User: How can a small helical binder grip a surface where acidic side chains and exposed backbone lie beside greasy patches? The target is a cytoplasmic protein from Salinisphaera, possibly just one domain of it.

Target sequence: MSGHRPVRRAARRGPADIGLPTLHRLHAMTTHHREQILRSRVLGCFVCLIRFDVNAIDTWWDPDDHGIGQTATCPYCGLDTVIGDAMGVELTDDLLSALEDYLFWRIES

Starting binder: QSEELIERIIEIQARVRFGARIEEAGAAYERMAEGLKLLLSELSEEDLEEILDFLEEAVKTMSPRETSEAFKYLLIEALRRRRRQ

A model of the two together, with the target as the first chain:
Amino acid sequence: MSGHRPVRRAARRGPADIGLPTLHRLHAMTTHHREQILRSRVLGCFVCLIRFDVNAIDTWWDPDDHGIGQTATCPYCGLDTVIGDAMGVELTDDLLSALEDYLFWRIES
Amino acid sequence: QSEELIERIIEIQARVRFGARIEEAGAAYERMAEGLKLLLSELSEEDLEEILDFLEEAVKTMSPRETSEAFKYLLIEALRRRRRQ
Repeated sequence: MSGHRPVRRAARRGPADIGLPTLHRLHAMTTHHREQILRSRVLGCFVCLIRFDVNAIDTWWDPDDHGIGQTATCPYCGLDTVIGDAMGVELTDDLLSALEDYLFWRIES
Repeated sequence: QSEELIERIIEIQARVRFGARIEEAGAAYERMAEGLKLLLSELSEEDLEEILDFLEEAVKTMSPRETSEAFKYLLIEALRRRRRQ
């Protein structure tokens, strides 16, 4: 019973199915995720729809009690829209696009 | 026109992201400016105007973190209209 979602592309799935629970979890993990980001081999921005490695991260937000930023920001758009493969997902174009669509859907709801 | 709007948006985002250290950002600033220019070039002039108008007010009334959050949602909405339509 997912309602009509004009944001969804025609279903072309990557190596693994991308379900709503996974998208919800990934979105919840886009802040305070420094540990996962630093452990990742591949990072991606779901707004820019591009991938990069951890060496591209130059700015962190949401400092902890010791002043250490906990949320990575995208080096290309500056937003807290970065995820990494250590978060338990493969960073495909389909995943990044799906996460962008998911966030839009939440804005509309 | 669009280039002018895009450059103004980039300038605001740079102030939000780098704050007082914007003059020291160097390559990080240039990388963001190039990436954001490409991304914003996907948007119509109307979308760019809406985003710029919002950001100009947001920086006066919100923290940098709040401004960035609001910009994220505006940008995603605008990009989705272009990428899906």

Advisor: It has to cover the nonpolar patches while finding partners for any polar groups it buries. All structures and binding changes here are computed, not measured. Each design modifies the template, meaning the best binder so far.

User: What do Arg31→Phe, Tyr73→Leu, Arg80→Trp and Arg83→Val do together?

Advisor: Predicted binding is about the same, so the starting template stays. Leu73 reaches target Ile107 and Trp80 lies against target Asp101 and Phe104, but the salt bridges from binder positions 31 and 83 disappear. Gains and losses may cancel.

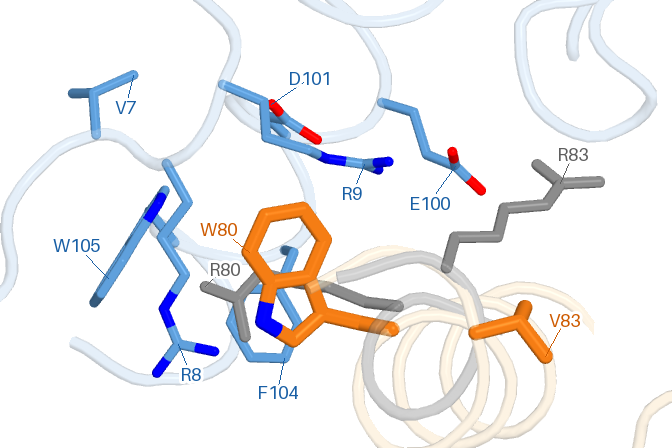
Arg80→Trp and Arg83→Val near target Glu100, Asp101 and Phe104, with old side chains gray, new ones orange and target residues blue. Each close-up shows one of several predicted models, with close polar atoms joined by dashes; the description keeps to bonds found in a majority of the models.

User: And Glu77→Asn?

Advisor: It is predicted to bind about equally well and is not kept. It removes a negative charge near target Glu108, but Asn77 only grazes target Phe104 and Ile107.

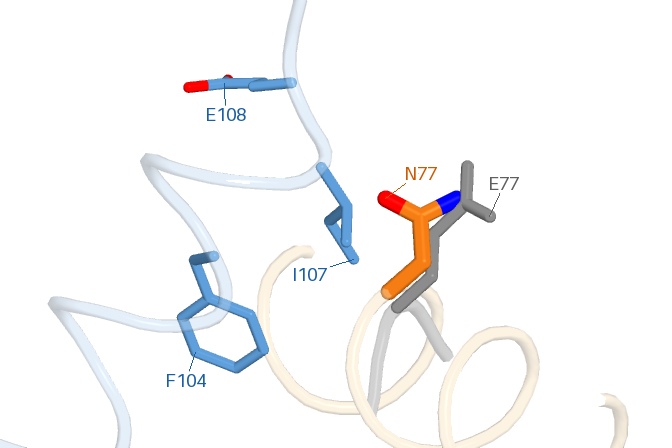
Glu77→Asn beside target Phe104, Ile107 and Glu108.

User: What about Arg31→Ile?

Advisor: This is predicted to bind better and becomes the template. Position 31, on helix 2, gives up a salt bridge to target Asp58 and a hydrogen bond to target Ala56, but still rests on target Pro75 and Tyr76. A compact hydrocarbon probably suits those rings. Binder Gln13 also gains a hydrogen bond to the backbone of target Gly78.

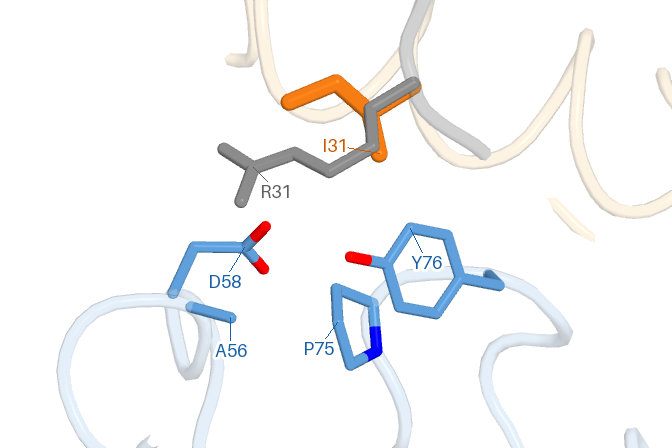
Arg31→Ile with target Ala56, Asp58, Pro75 and Tyr76.

User: How about Ile31→Phe, Leu75→Met and Arg80→Lys?

Advisor: Predicted binding is much weaker, so the template stands. Phe31 only brushes target Pro75 and Tyr76, Met75 leaves target Val47, and Lys80 lacks the arginine's salt bridge to target Asp101. Any of these could contribute.

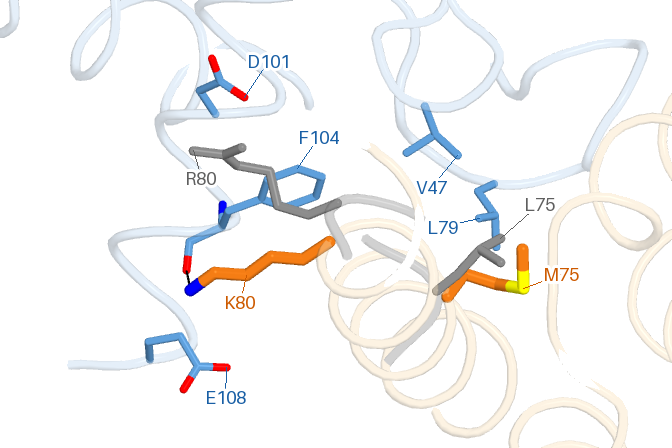
Arg80→Lys and Leu75→Met near target Val47, Asp101 and Phe104.

User: And Ile76→Phe?

Advisor: It is less likely to bind, by the model, and is dropped. On helix 4, Ile76 nestles among target Val47, Leu103 and Phe104. The ring loses the Phe104 contact, suggesting it is the wrong size or shape for this spot.

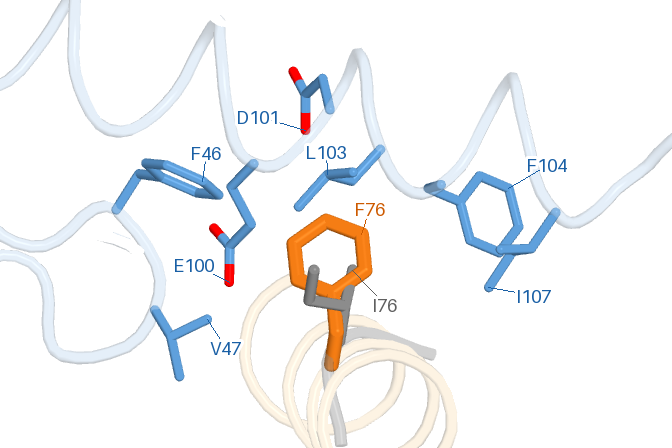
Ile76→Phe among target Val47, Leu103 and Phe104.

User: What follows from Arg17→Glu, Ile31→Val and Arg83→Lys?

Advisor: The design is predicted to bind far worse and is set aside. Glu17, on helix 1, hydrogen-bonds to target Thr59 and Thr73 but cannot pair with acidic Asp58. Val31 loses target Pro75. Lys83 keeps the salt bridge to target Glu100 but releases Val47 and Leu49. The blame cannot be apportioned.

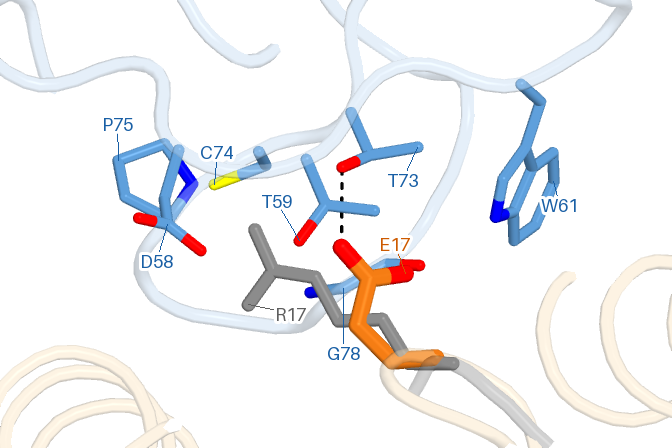
Arg17→Glu near target Asp58, Thr59 and Thr73.

User: Suppose the swaps are Arg17→Phe, Arg65→Tyr, Arg80→Tyr and Arg84→His?

Advisor: Predicted binding is weaker, and none is kept. Phe17 and Tyr65 touch target Trp61, and Tyr80 touches target Phe104, but salt bridges to target Asp58, Asp62, Asp80 and Asp101 vanish. Perhaps too much charge pairing goes at once.

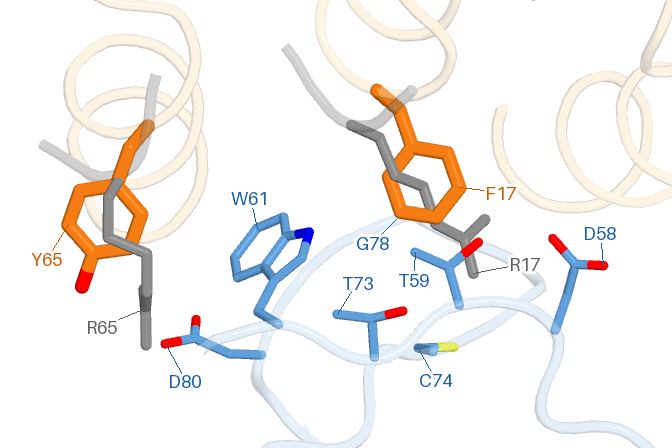
Arg17→Phe and Arg65→Tyr near target Asp58, Trp61 and Asp80.

User: Does Leu55→Met matter?

Advisor: Predicted binding is essentially unchanged, so the leucine stays. Neither side chain at this helix 3 position makes lasting contact with the target.

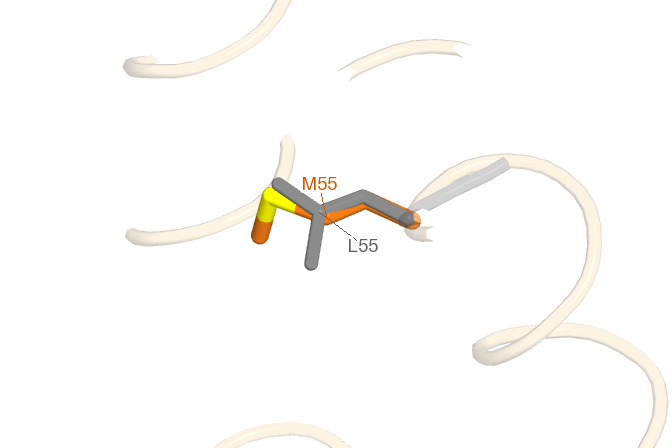
Leu55→Met, with no target residue close enough to draw.

User: What about Ile76→Val?

Advisor: It is about as likely to bind, by the model, and the isoleucine stays. Valine loses target Val47 but holds Leu103 and Phe104, while binder Lys72 also reaches target Leu103. The position seems to tolerate shrinking better than an aromatic ring.

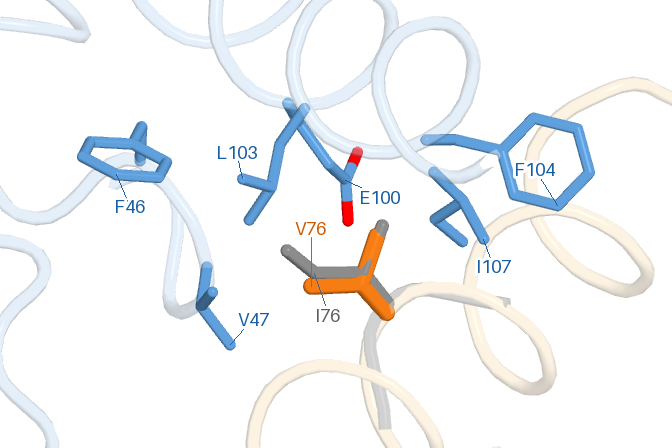
Ile76→Val near target Val47, Leu103 and Phe104.

User: And Gly35→Pro?

Advisor: Predicted binding is far weaker, and the swap is rejected. Gly35 sits in helix 2, just touching target Tyr76, and the variant has no reliable bound arrangement. Proline may distort the helix beside binder Leu36, whose backbone hydrogen-bonds to that tyrosine's backbone.

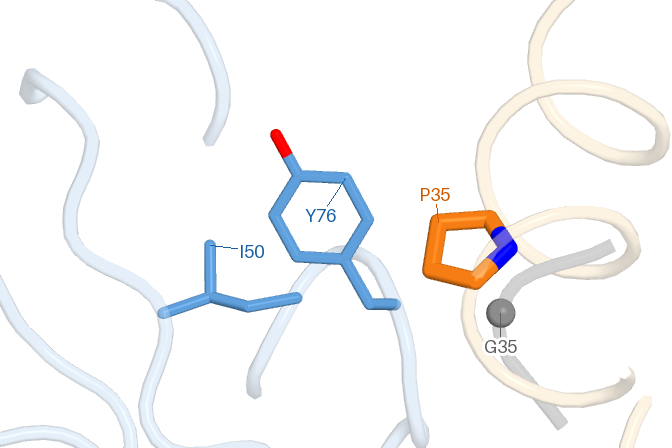
Gly35→Pro near target Ile50 and Tyr76.

User: What does Met32→Glu do?

Advisor: It is predicted to bind worse, so the methionine stays. Glu32 still touches target Cys77, but the backbone hydrogen bond to target Pro75 goes. Binder Gln13 loses its bonds to this loop, and binder Arg17 its salt bridge to target Asp58. A carboxylate probably sits poorly beside the loop's backbone carbonyls.

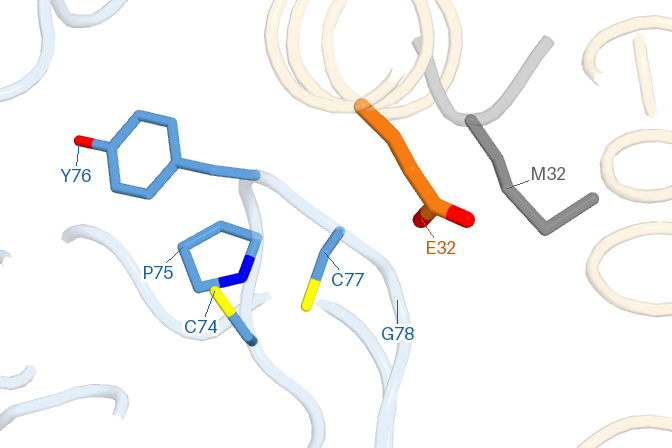
Met32→Glu against target Pro75, Cys77 and Gly78.

User: How do Arg17→Tyr, Glu69→Asp and Leu79→Gln fare?

Advisor: They leave the design much less likely to bind, by the model, and are discarded. In the template, Arg17 pairs with target Asp58, Glu69 lies near target Asp80, and binder Leu79 skims target Val47. The variant cannot be placed with confidence, so contacts do not identify the cause.

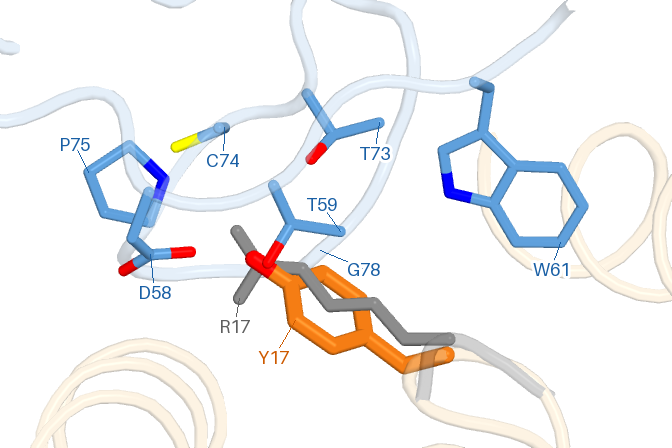
Arg17→Tyr, laid onto the template's pose, near target Asp58, Thr59 and Thr73.

User: And Arg17→Val, Ser68→Gln and Glu77→Ala?

Advisor: Predicted binding is stronger, making this the template. Val17 rests on target Thr59 and Gly78, while binder Arg21 takes over the salt bridge to target Asp58 and hydrogen-bonds to Thr59. Gln68 reaches target Trp61. Ala77 meets target Phe104 and removes the charge near Glu108. Charge removal alone made little difference with asparagine, and no single swap can claim the gain.

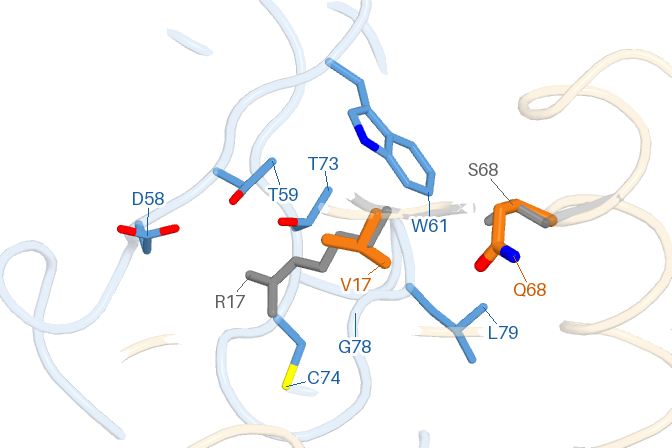
Arg17→Val and Ser68→Gln near target Asp58, Thr59, Trp61 and Gly78.

User: What about Leu79→His?

Advisor: It is predicted to bind worse and is not adopted. Both side chains merely skim target Val47 and Glu100, but binder Arg83 loses its hold on target Val47 and Leu49. The effect may therefore be indirect, through that arginine.

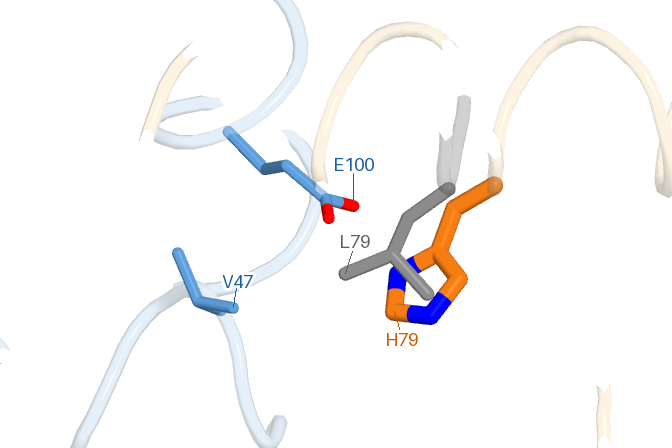
Leu79→His near target Val47 and Glu100.

User: What happens with Gln13→Leu, Met32→Asp and Glu69→His?

Advisor: Predicted binding is far weaker, and the template holds. No dependable complex emerges. Leucine cannot make Gln13's hydrogen bond to the backbone of target Cys77, and Asp32 echoes the unfavorable Glu32. Both are plausible causes, though His69, replacing an acid near target Asp80, cannot be cleared.

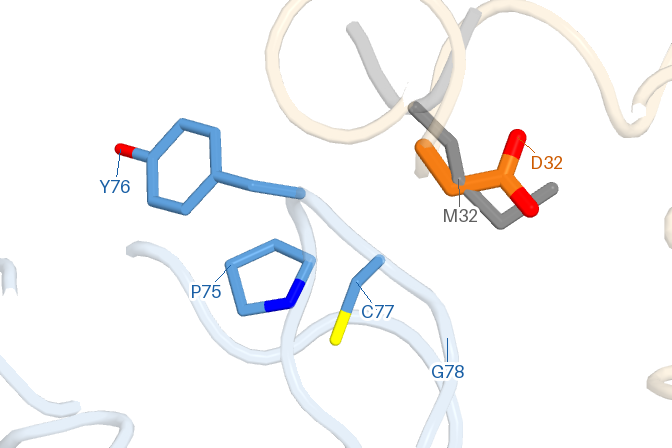
Met32→Asp, laid onto the template's pose, beside target Pro75, Tyr76, Cys77 and Gly78.

User: And Tyr73→Pro, Leu75→Phe and Ala77→Val?

Advisor: Predicted binding is roughly level, so these are not carried forward. Pro73 keeps target Ile107, Phe75 adds target Leu79, and Val77 adds target Ile107, while binder Leu39 loses target Val47. The extra packing brings no clear benefit, possibly offset by proline straining helix 4.

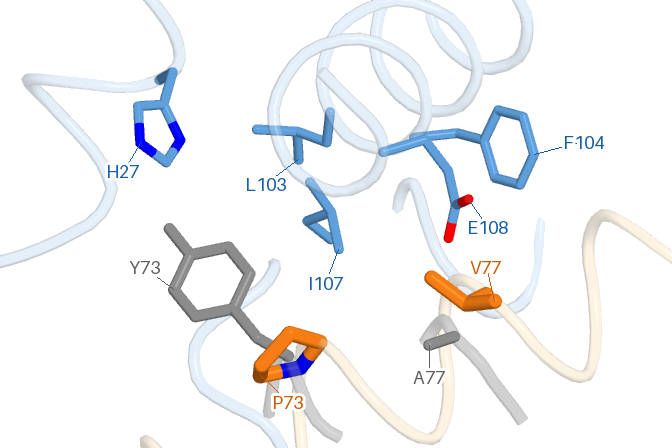
Ala77→Val and Tyr73→Pro near target Leu103, Phe104 and Ile107.

User: How about Asp53→Ser, Ala78→Lys, Arg80→Trp and Arg84→His?

Advisor: This design is predicted to bind better and becomes the template. Trp80 lies on target Glu100 and Phe104, and a hydrogen bond to target Asp101 replaces the salt bridge. Binder Gln68 gains a hydrogen bond to target Asp80. His84 makes only glancing contact, and Ser53 and Lys78 nothing steady, though they make the binder more positive. Trp80 is a plausible contributor, but it also appeared in an earlier combination with no predicted gain.

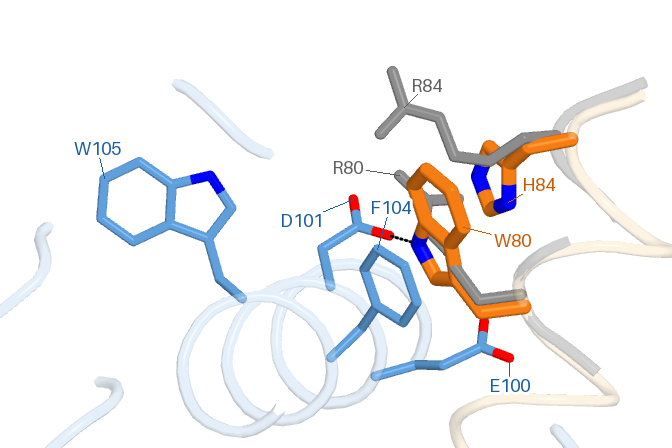
Arg80→Trp and Arg84→His near target Glu100, Asp101 and Phe104.

User: And Arg83→Ile?

Advisor: Predicted binding is weaker, so the arginine stays. Arg83 pairs with target Glu100, hydrogen-bonds to the Val47 backbone and leans on Leu49. Isoleucine instead touches target Arg8, Arg9 and Ala10, apparently a poor substitute.

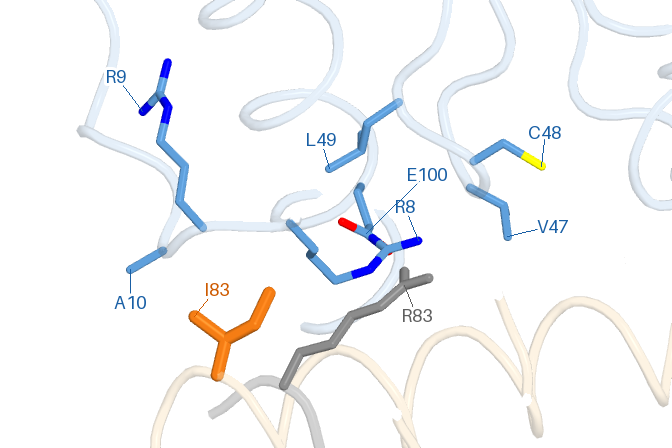
Arg83→Ile near target Arg8, Arg9, Ala10, Val47, Leu49 and Glu100.

User: Which design is best overall?

Advisor: The one carrying Arg17→Val, Arg31→Ile, Asp53→Ser, Ser68→Gln, Glu77→Ala, Ala78→Lys, Arg80→Trp and Arg84→His. It is predicted to bind far better than the starting binder, with a confidently modelled interface.

Final binder: QSEELIERIIEIQARVVFGARIEEAGAAYEIMAEGLKLLLSELSEEDLEEILSFLEEAVKTMSPRETQEAFKYLLIAKLWRRRHQ

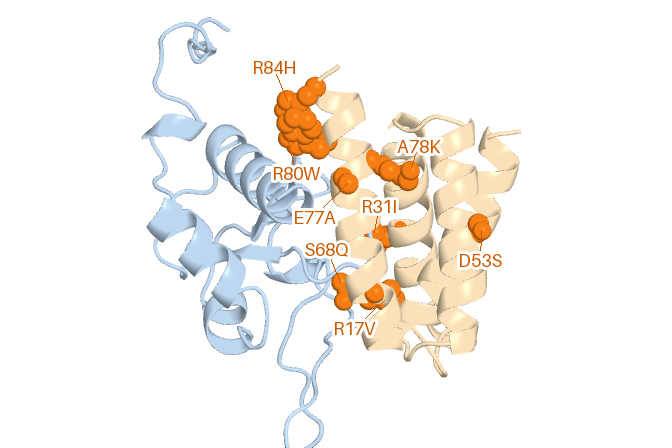
The final complex, with the target pale blue, the binder pale orange and side chains that differ from the start as orange spheres.

User: So what does this target want from a binder?

Advisor: Along the target loop from Pro75 to Gly78, the predictions favor nonpolar side chains at binder positions 31 and 32, especially Ile31, with Gln13 and the Leu36 backbone supplying hydrogen bonds.

On the target's greasy patch of Val47, Leu103, Phe104 and Ile107, they favor a branched aliphatic residue at binder position 76. Ala77 and Trp80 flank it in the best design, though neither is tested alone.

The target's acids are met by binder Arg21 at Asp58, by Arg65, Gln68 and Lys72 around Asp80, and by Arg83 at Glu100. Arg83 has the clearest support, probably because it combines charge, hydrogen bonding and packing.

The predictions disfavor an acid at binder position 32, proline at 35, phenylalanine at 76, histidine at 79 and isoleucine at 83, and they suggest caution about removing several salt bridges together.